# Shaping a minibinder against GFA

The target is glutathione-dependent formaldehyde-activating enzyme (GFA) from Hyphomicrobiales. Its site poses a mixed chemical problem: aromatic loop residues lie among acidic, basic and amide side chains. A binder has to cover the rings while giving nearby polar groups either partners or access to water.

Target sequence: MTKTIEFKGRCLCGAVVFEGEAPDEPISTCHCKQCRQWGSGPFDAYSLPLKNLQFTAGEDAVKYYESSDFARRGFCSKCGSNLFWHADRYPQWKDRISIAVGALEQPTGLSAGNHIFCAAKADYYEIEDGRPQYAHED

Starting 65-residue minibinder: GEAERLLRRFRRGMAAGKSNETLFSMLMNLEEEAMDEKDPEIQREFREASQEFLRIAAARKAAEQ

All structures and binding effects described here are computed predictions, not laboratory measurements.

The binder meets GFA through helices 2 and 3. Each mutant carries two swaps and is compared with the reference, the best design so far, which is initially the starting sequence.

## 1. E21W and L54A

E21W with L54A is predicted to diminish binding greatly. In the reference, binder L54 on helix 3 rests against target D69, F70 and Y90, while binder E21 only grazes target Y90 and Q92. The mutant cannot be placed reliably, so its contacts are unknown. Alanine may be too short to cover the rings, though the added tryptophan could also interfere.

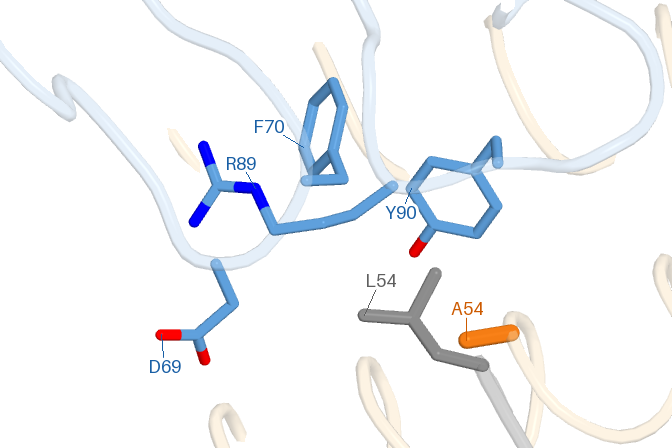
L54A beside target D69, F70 and Y90, with the old side chain gray, the new one orange and target residues blue. In every panel, a dashed line is a polar contact in that particular model; the discussion ignores those that don't recur across predictions.

## 2. D36E and L54Q

The D36E, L54Q mutant is expected to be a much weaker binder. Binder D36 on helix 2 originally forms a salt bridge with target K33, and glutamate keeps the charge but lengthens its reach. Glutamine puts a polar amide where leucine meets the target's rings. Either change could be costly, and no dependable complex emerges to distinguish them.

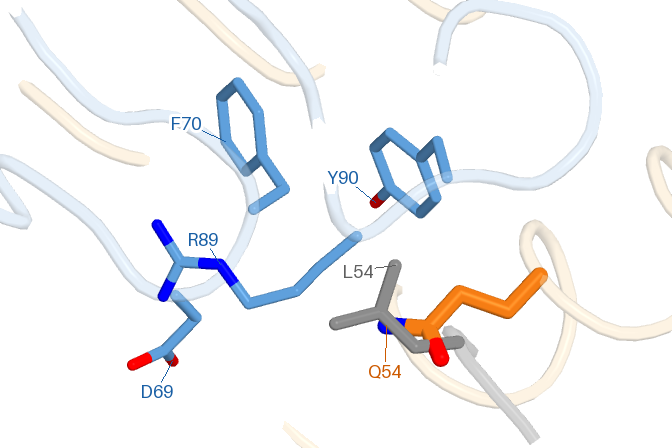
L54Q near target D69, F70 and Y90.

## 3. F24T and E32K

Together, F24T and E32K are predicted to be strongly deleterious. On helix 2, binder F24 nestles among target F70, Y90 and W93. Binder E32 touches target C32, K33 and A120 and hydrogen-bonds to the K33 backbone. The mutant's placement is uncertain, but losing a ring and bringing positive charge toward a lysine are both plausible penalties.

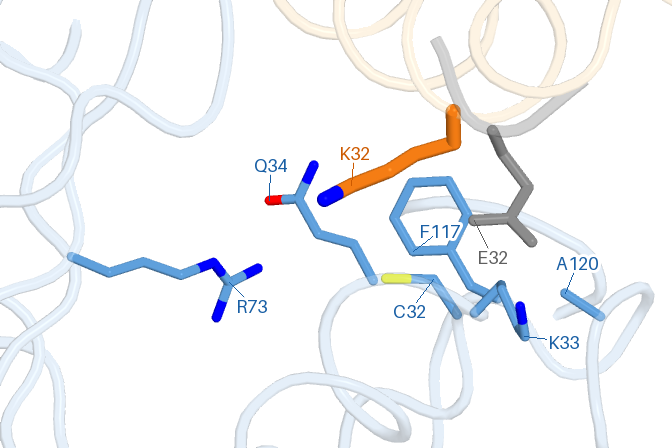
E32K with target C32, K33, F117 and A120.

## 4. F24W and K61N

F24W plus K61N is predicted to diminish binding. Tryptophan keeps binder position 24 aromatic but may fit poorly among the target's rings. On helix 3, the shorter asparagine may lose the contact that binder K61 makes with target P91. Neither idea can be checked, because the modelled arrangement is unreliable.

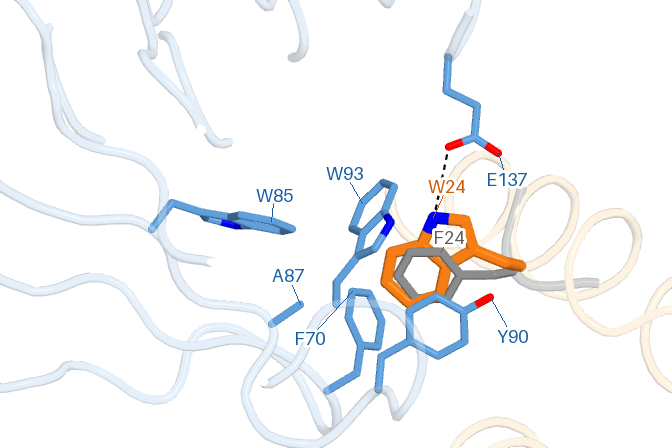
F24W among target F70, Y90 and W93.

## 5. M35L and L54R

With M35L and L54R, the design is expected to be a far weaker binder. Binder M35 on helix 2 lies against target K33 and Q34 in the reference, but the mutant finds no convincing orientation. Alanine, glutamine and arginine at binder position 54 have now all accompanied large losses. This suggests a need for nonpolar bulk, although none is tested alone.

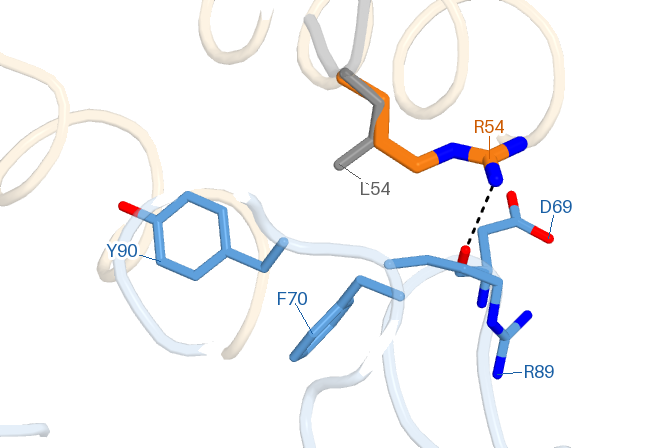
L54R near target D69, F70, R89 and Y90.

## 6. N29H and E32D

N29H combined with E32D is predicted to boost binding. On helix 2, binder H29 touches and hydrogen-bonds to target H136, as the asparagine does. The shorter binder D32 keeps its contacts with target C32 and K33, trades A120 for F117, and adds a hydrogen bond from its own backbone to K33. Aspartate may let the helix sit closer, though histidine could share the credit. This mutant becomes the reference.

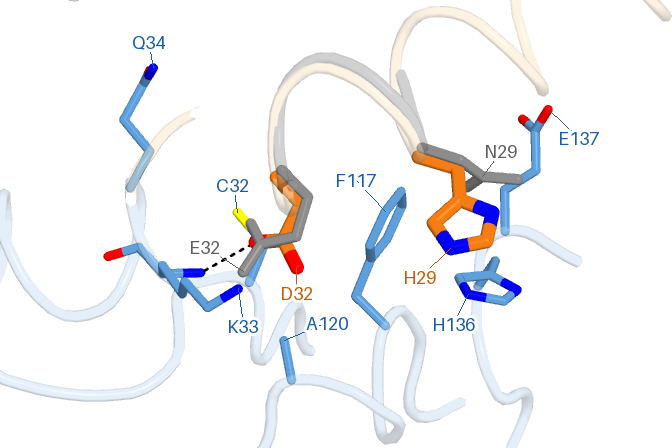
E32D and N29H with target C32, K33, F117 and H136.

## 7. N20A and M35Y

The swaps N20A and M35Y are predicted to be beneficial. Binder A20 on helix 2 gives up contact with target Q92 but retains the backbone hydrogen bond to Y90. Binder Y35 still lies along target K33 and Q34, and now reaches and hydrogen-bonds to Q37. That extra reach may outweigh losses elsewhere: binder D32 stops packing against target K33, and binder S50 loses its hydrogen bond to target D69. Both swaps are carried forward.

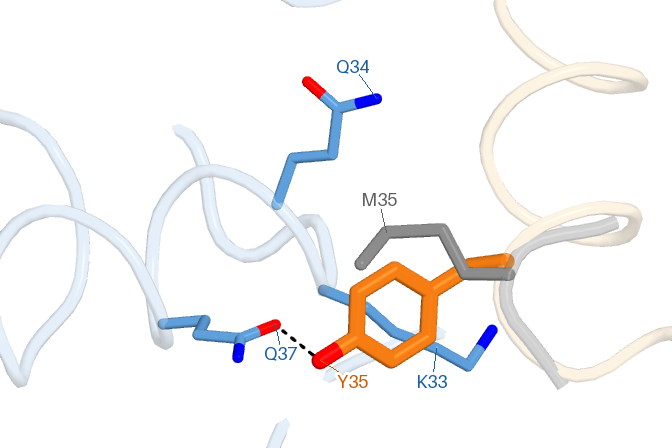
M35Y alongside target K33, Q34 and Q37.

## 8. M28N and A57M

M28N with A57M is predicted to diminish binding sharply. Binder M28 on helix 2 spans target F70, W93, F117 and E137, whereas asparagine packs only against F117 and hydrogen-bonds to E137. On helix 3, binder M57 extends its packing from target Y90 to P91 and Q92. Hydrogen bonds from binder A20 to target Y90 and binder E31 to target S68 disappear. Uncovering the rings probably costs more than the new contacts return.

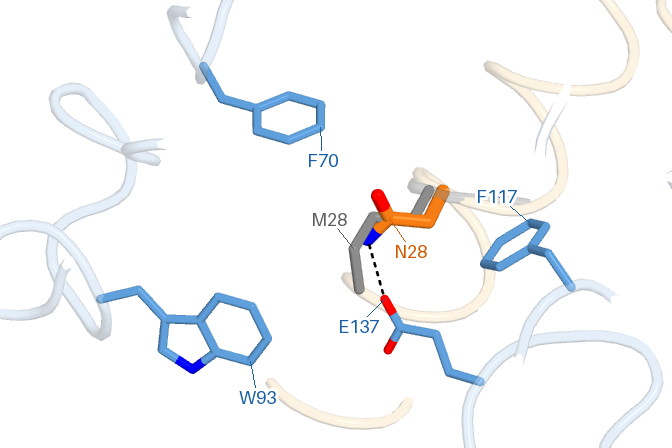
M28N among target F70, W93, F117 and E137.

## 9. L27E and Q51R

Introducing L27E and Q51R is predicted to be highly deleterious. In the reference, binder L27 on helix 2 leans on target F70, and binder Q51 on helix 3 meets target D69. The mutant yields no trustworthy complex. Burying a carboxylate against phenylalanine is a likely penalty, though arginine may contribute too.

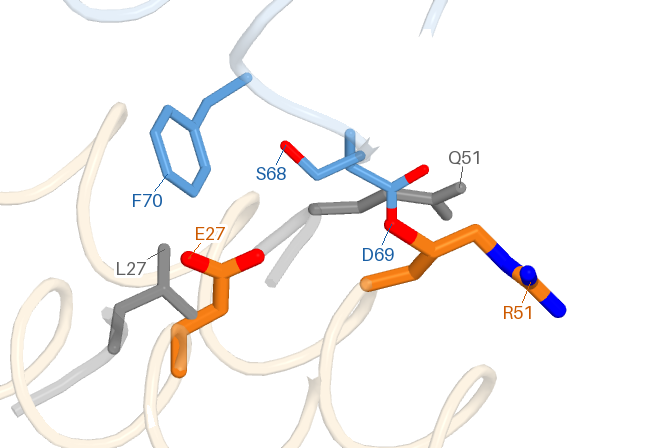
L27E and Q51R near target S68, D69 and F70.

## 10. E31R and D32Y

The E31R, D32Y mutant is expected to be a much weaker binder. Binder E31 on helix 2 hydrogen-bonds to target Q34 and S68 and touches F70, whereas arginine merely skims the surface. Binder Y32 contacts only target A120, abandoning C32, F117, and the hydrogen bonds and salt bridge to K33. Binder D36 also loses target K33, and binder M28 loses target W93. The acidic pair appears to hold this stretch of helix in place.

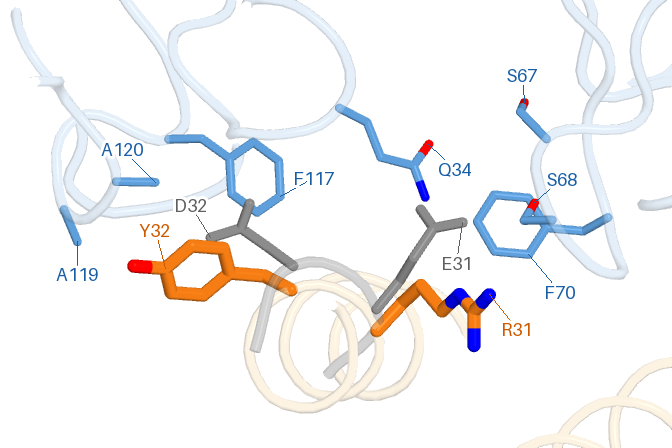
D32Y and E31R with target Q34, S68, F117 and A120.

## 11. S50N and F53H

S50N and F53H together are predicted to diminish binding greatly. On helix 3, binder S50 rests on target D69 and binder F53 on target Y90. Afterward, N50 scarcely reaches the target and H53 has no lasting contact. Helix 2 gains contacts, including binder F24 with target W85, but binder A20 loses its bond to target Y90, and binder M28 loses target W93 and E137. The binder seems to shift into a poorer fit.

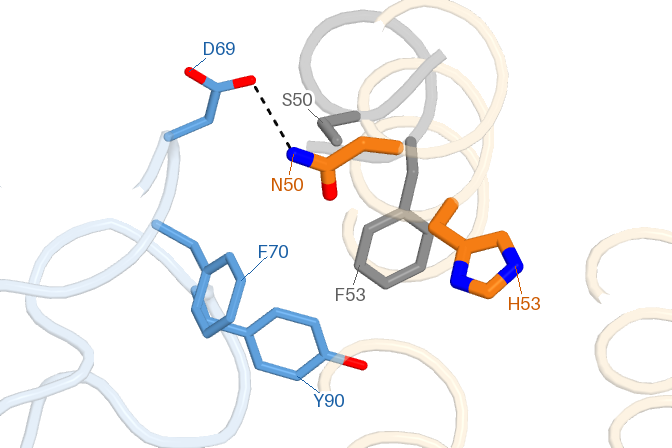
S50N and F53H beside target D69, F70 and Y90.

## 12. R47K and S50R

Pairing R47K with S50R is predicted to be strongly deleterious. Binder position 47 on helix 3 only brushes target D69 with either side chain, while binder R50 gains a salt bridge to it. However, binder A20 again loses its bond to target Y90, and binder M28 parts from target W93 and E137. Accommodating the long arginine may displace helix 2.

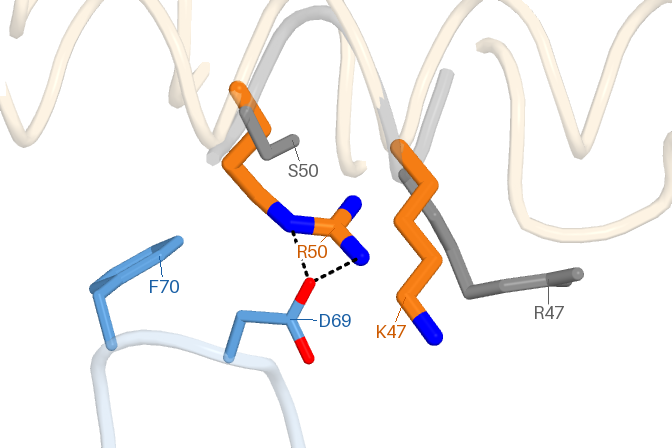
S50R and R47K near target D69 and F70.

## 13. A20S and K61M

A20S with K61M is predicted to be roughly neutral. Binder S20 keeps the hydrogen bond to target Y90, which uses the binder's backbone and so plausibly tolerates different side chains. Binder M61 retains target P91 and adds Q92 without evident net benefit. The reference is unchanged.

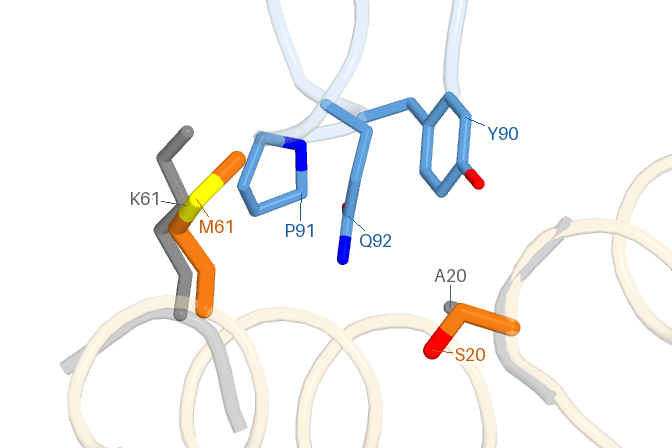
K61M and A20S with target Y90, P91 and Q92.

## 14. F24L and L54G

Carrying F24L and L54G, the design is expected to be a far weaker binder. Both original binder residues cover target F70 and Y90, and both replacements are smaller. Glycine also tends to destabilize helices. No credible docking results, so lost packing and a looser helix remain inferences.

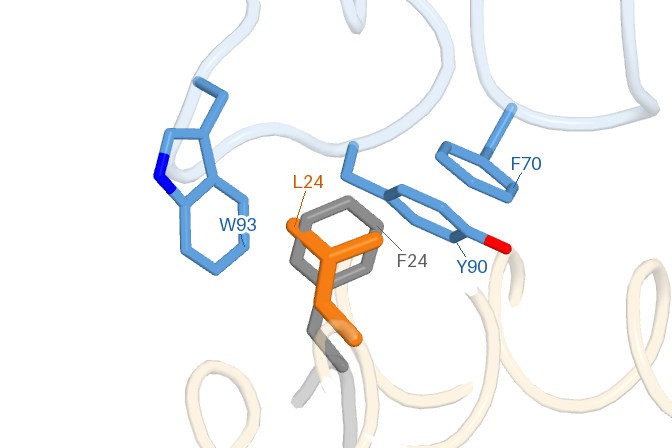
F24L among target F70, Y90 and W93.

## 15. R47H and K61Y

R47H plus K61Y is predicted to boost binding. Where arginine hardly reaches target D69, binder H47 sits against it and forms a hydrogen bond, and binder S50 regains its own bond to D69. Binder Y61 covers target Q92 as well as P91. Methionine reaches the same residues in a neutral mutant, hinting that the gain lies at D69, but the tyrosine ring may also help. This mutant becomes the reference.

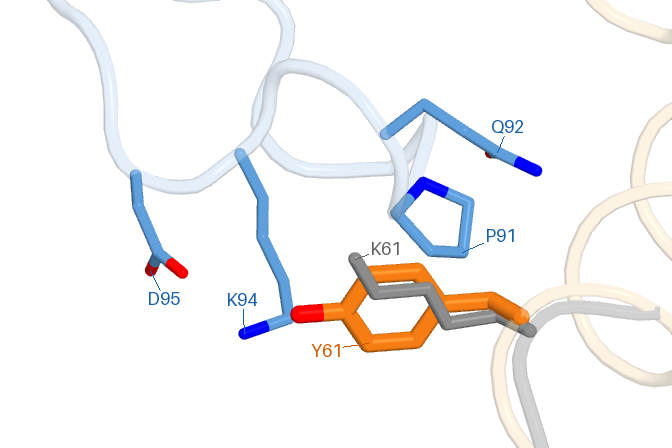
K61Y beside target P91, Q92, K94 and D95.

## 16. M28F and D36A

M28F and D36A are jointly predicted to be severely deleterious. Binder F28 keeps target F70, W93 and F117 but exchanges E137 for W85. Binder A36 loses the salt bridge to target K33, and binder D32 loses its own, along with a backbone hydrogen bond. Binder Q51 also stops hydrogen-bonding to target D69. Leaving K33 unpaired may explain the decline, as may the rigid ring at position 28.

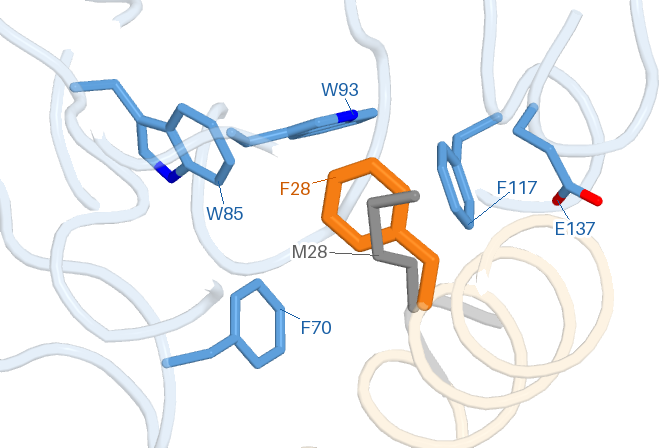
M28F among target F70, W85, W93, F117 and E137.

## The resulting design and what GFA favors

The best design is mutant 15, which carries N20A, N29H, E32D, M35Y, R47H and K61Y. Its interface is modelled with confidence, and it is expected to be a much stronger binder than the starting design.

Final sequence: GEAERLLRRFRRGMAAGKSAETLFSMLMHLEDEAYDEKDPEIQREFHEASQEFLRIAAARYAAEQ

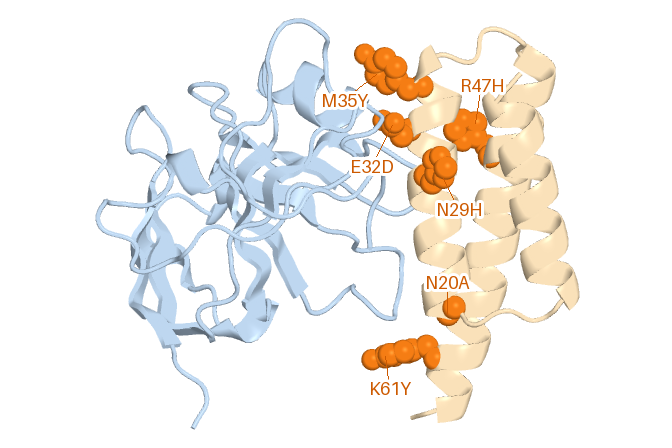
The final complex, with the target pale blue, the binder pale orange and side chains that differ from the start as orange spheres.

The predictions favor a nonpolar center in which binder F24, L27, M28, F53 and L54 cover target F70, Y90 and W93. Beside it, they favor acids: binder E31 toward target Q34 and S68, and binder D32 and D36 toward target K33. Target D69 is best served by the hydrogen-bonding side chains of binder H47, S50 and Q51. Toward the edges, polar rings fit well, with binder H29 at target H136, binder Y35 at target Q37, and binder Y61 at target P91 and Q92.

Because the swaps come in pairs, individual preferences remain inferences. Still, the predictions argue against shrinking the central side chains or making them polar, enlarging them at positions 24 and 28, removing the acids, or crowding position 50, even for a new salt bridge.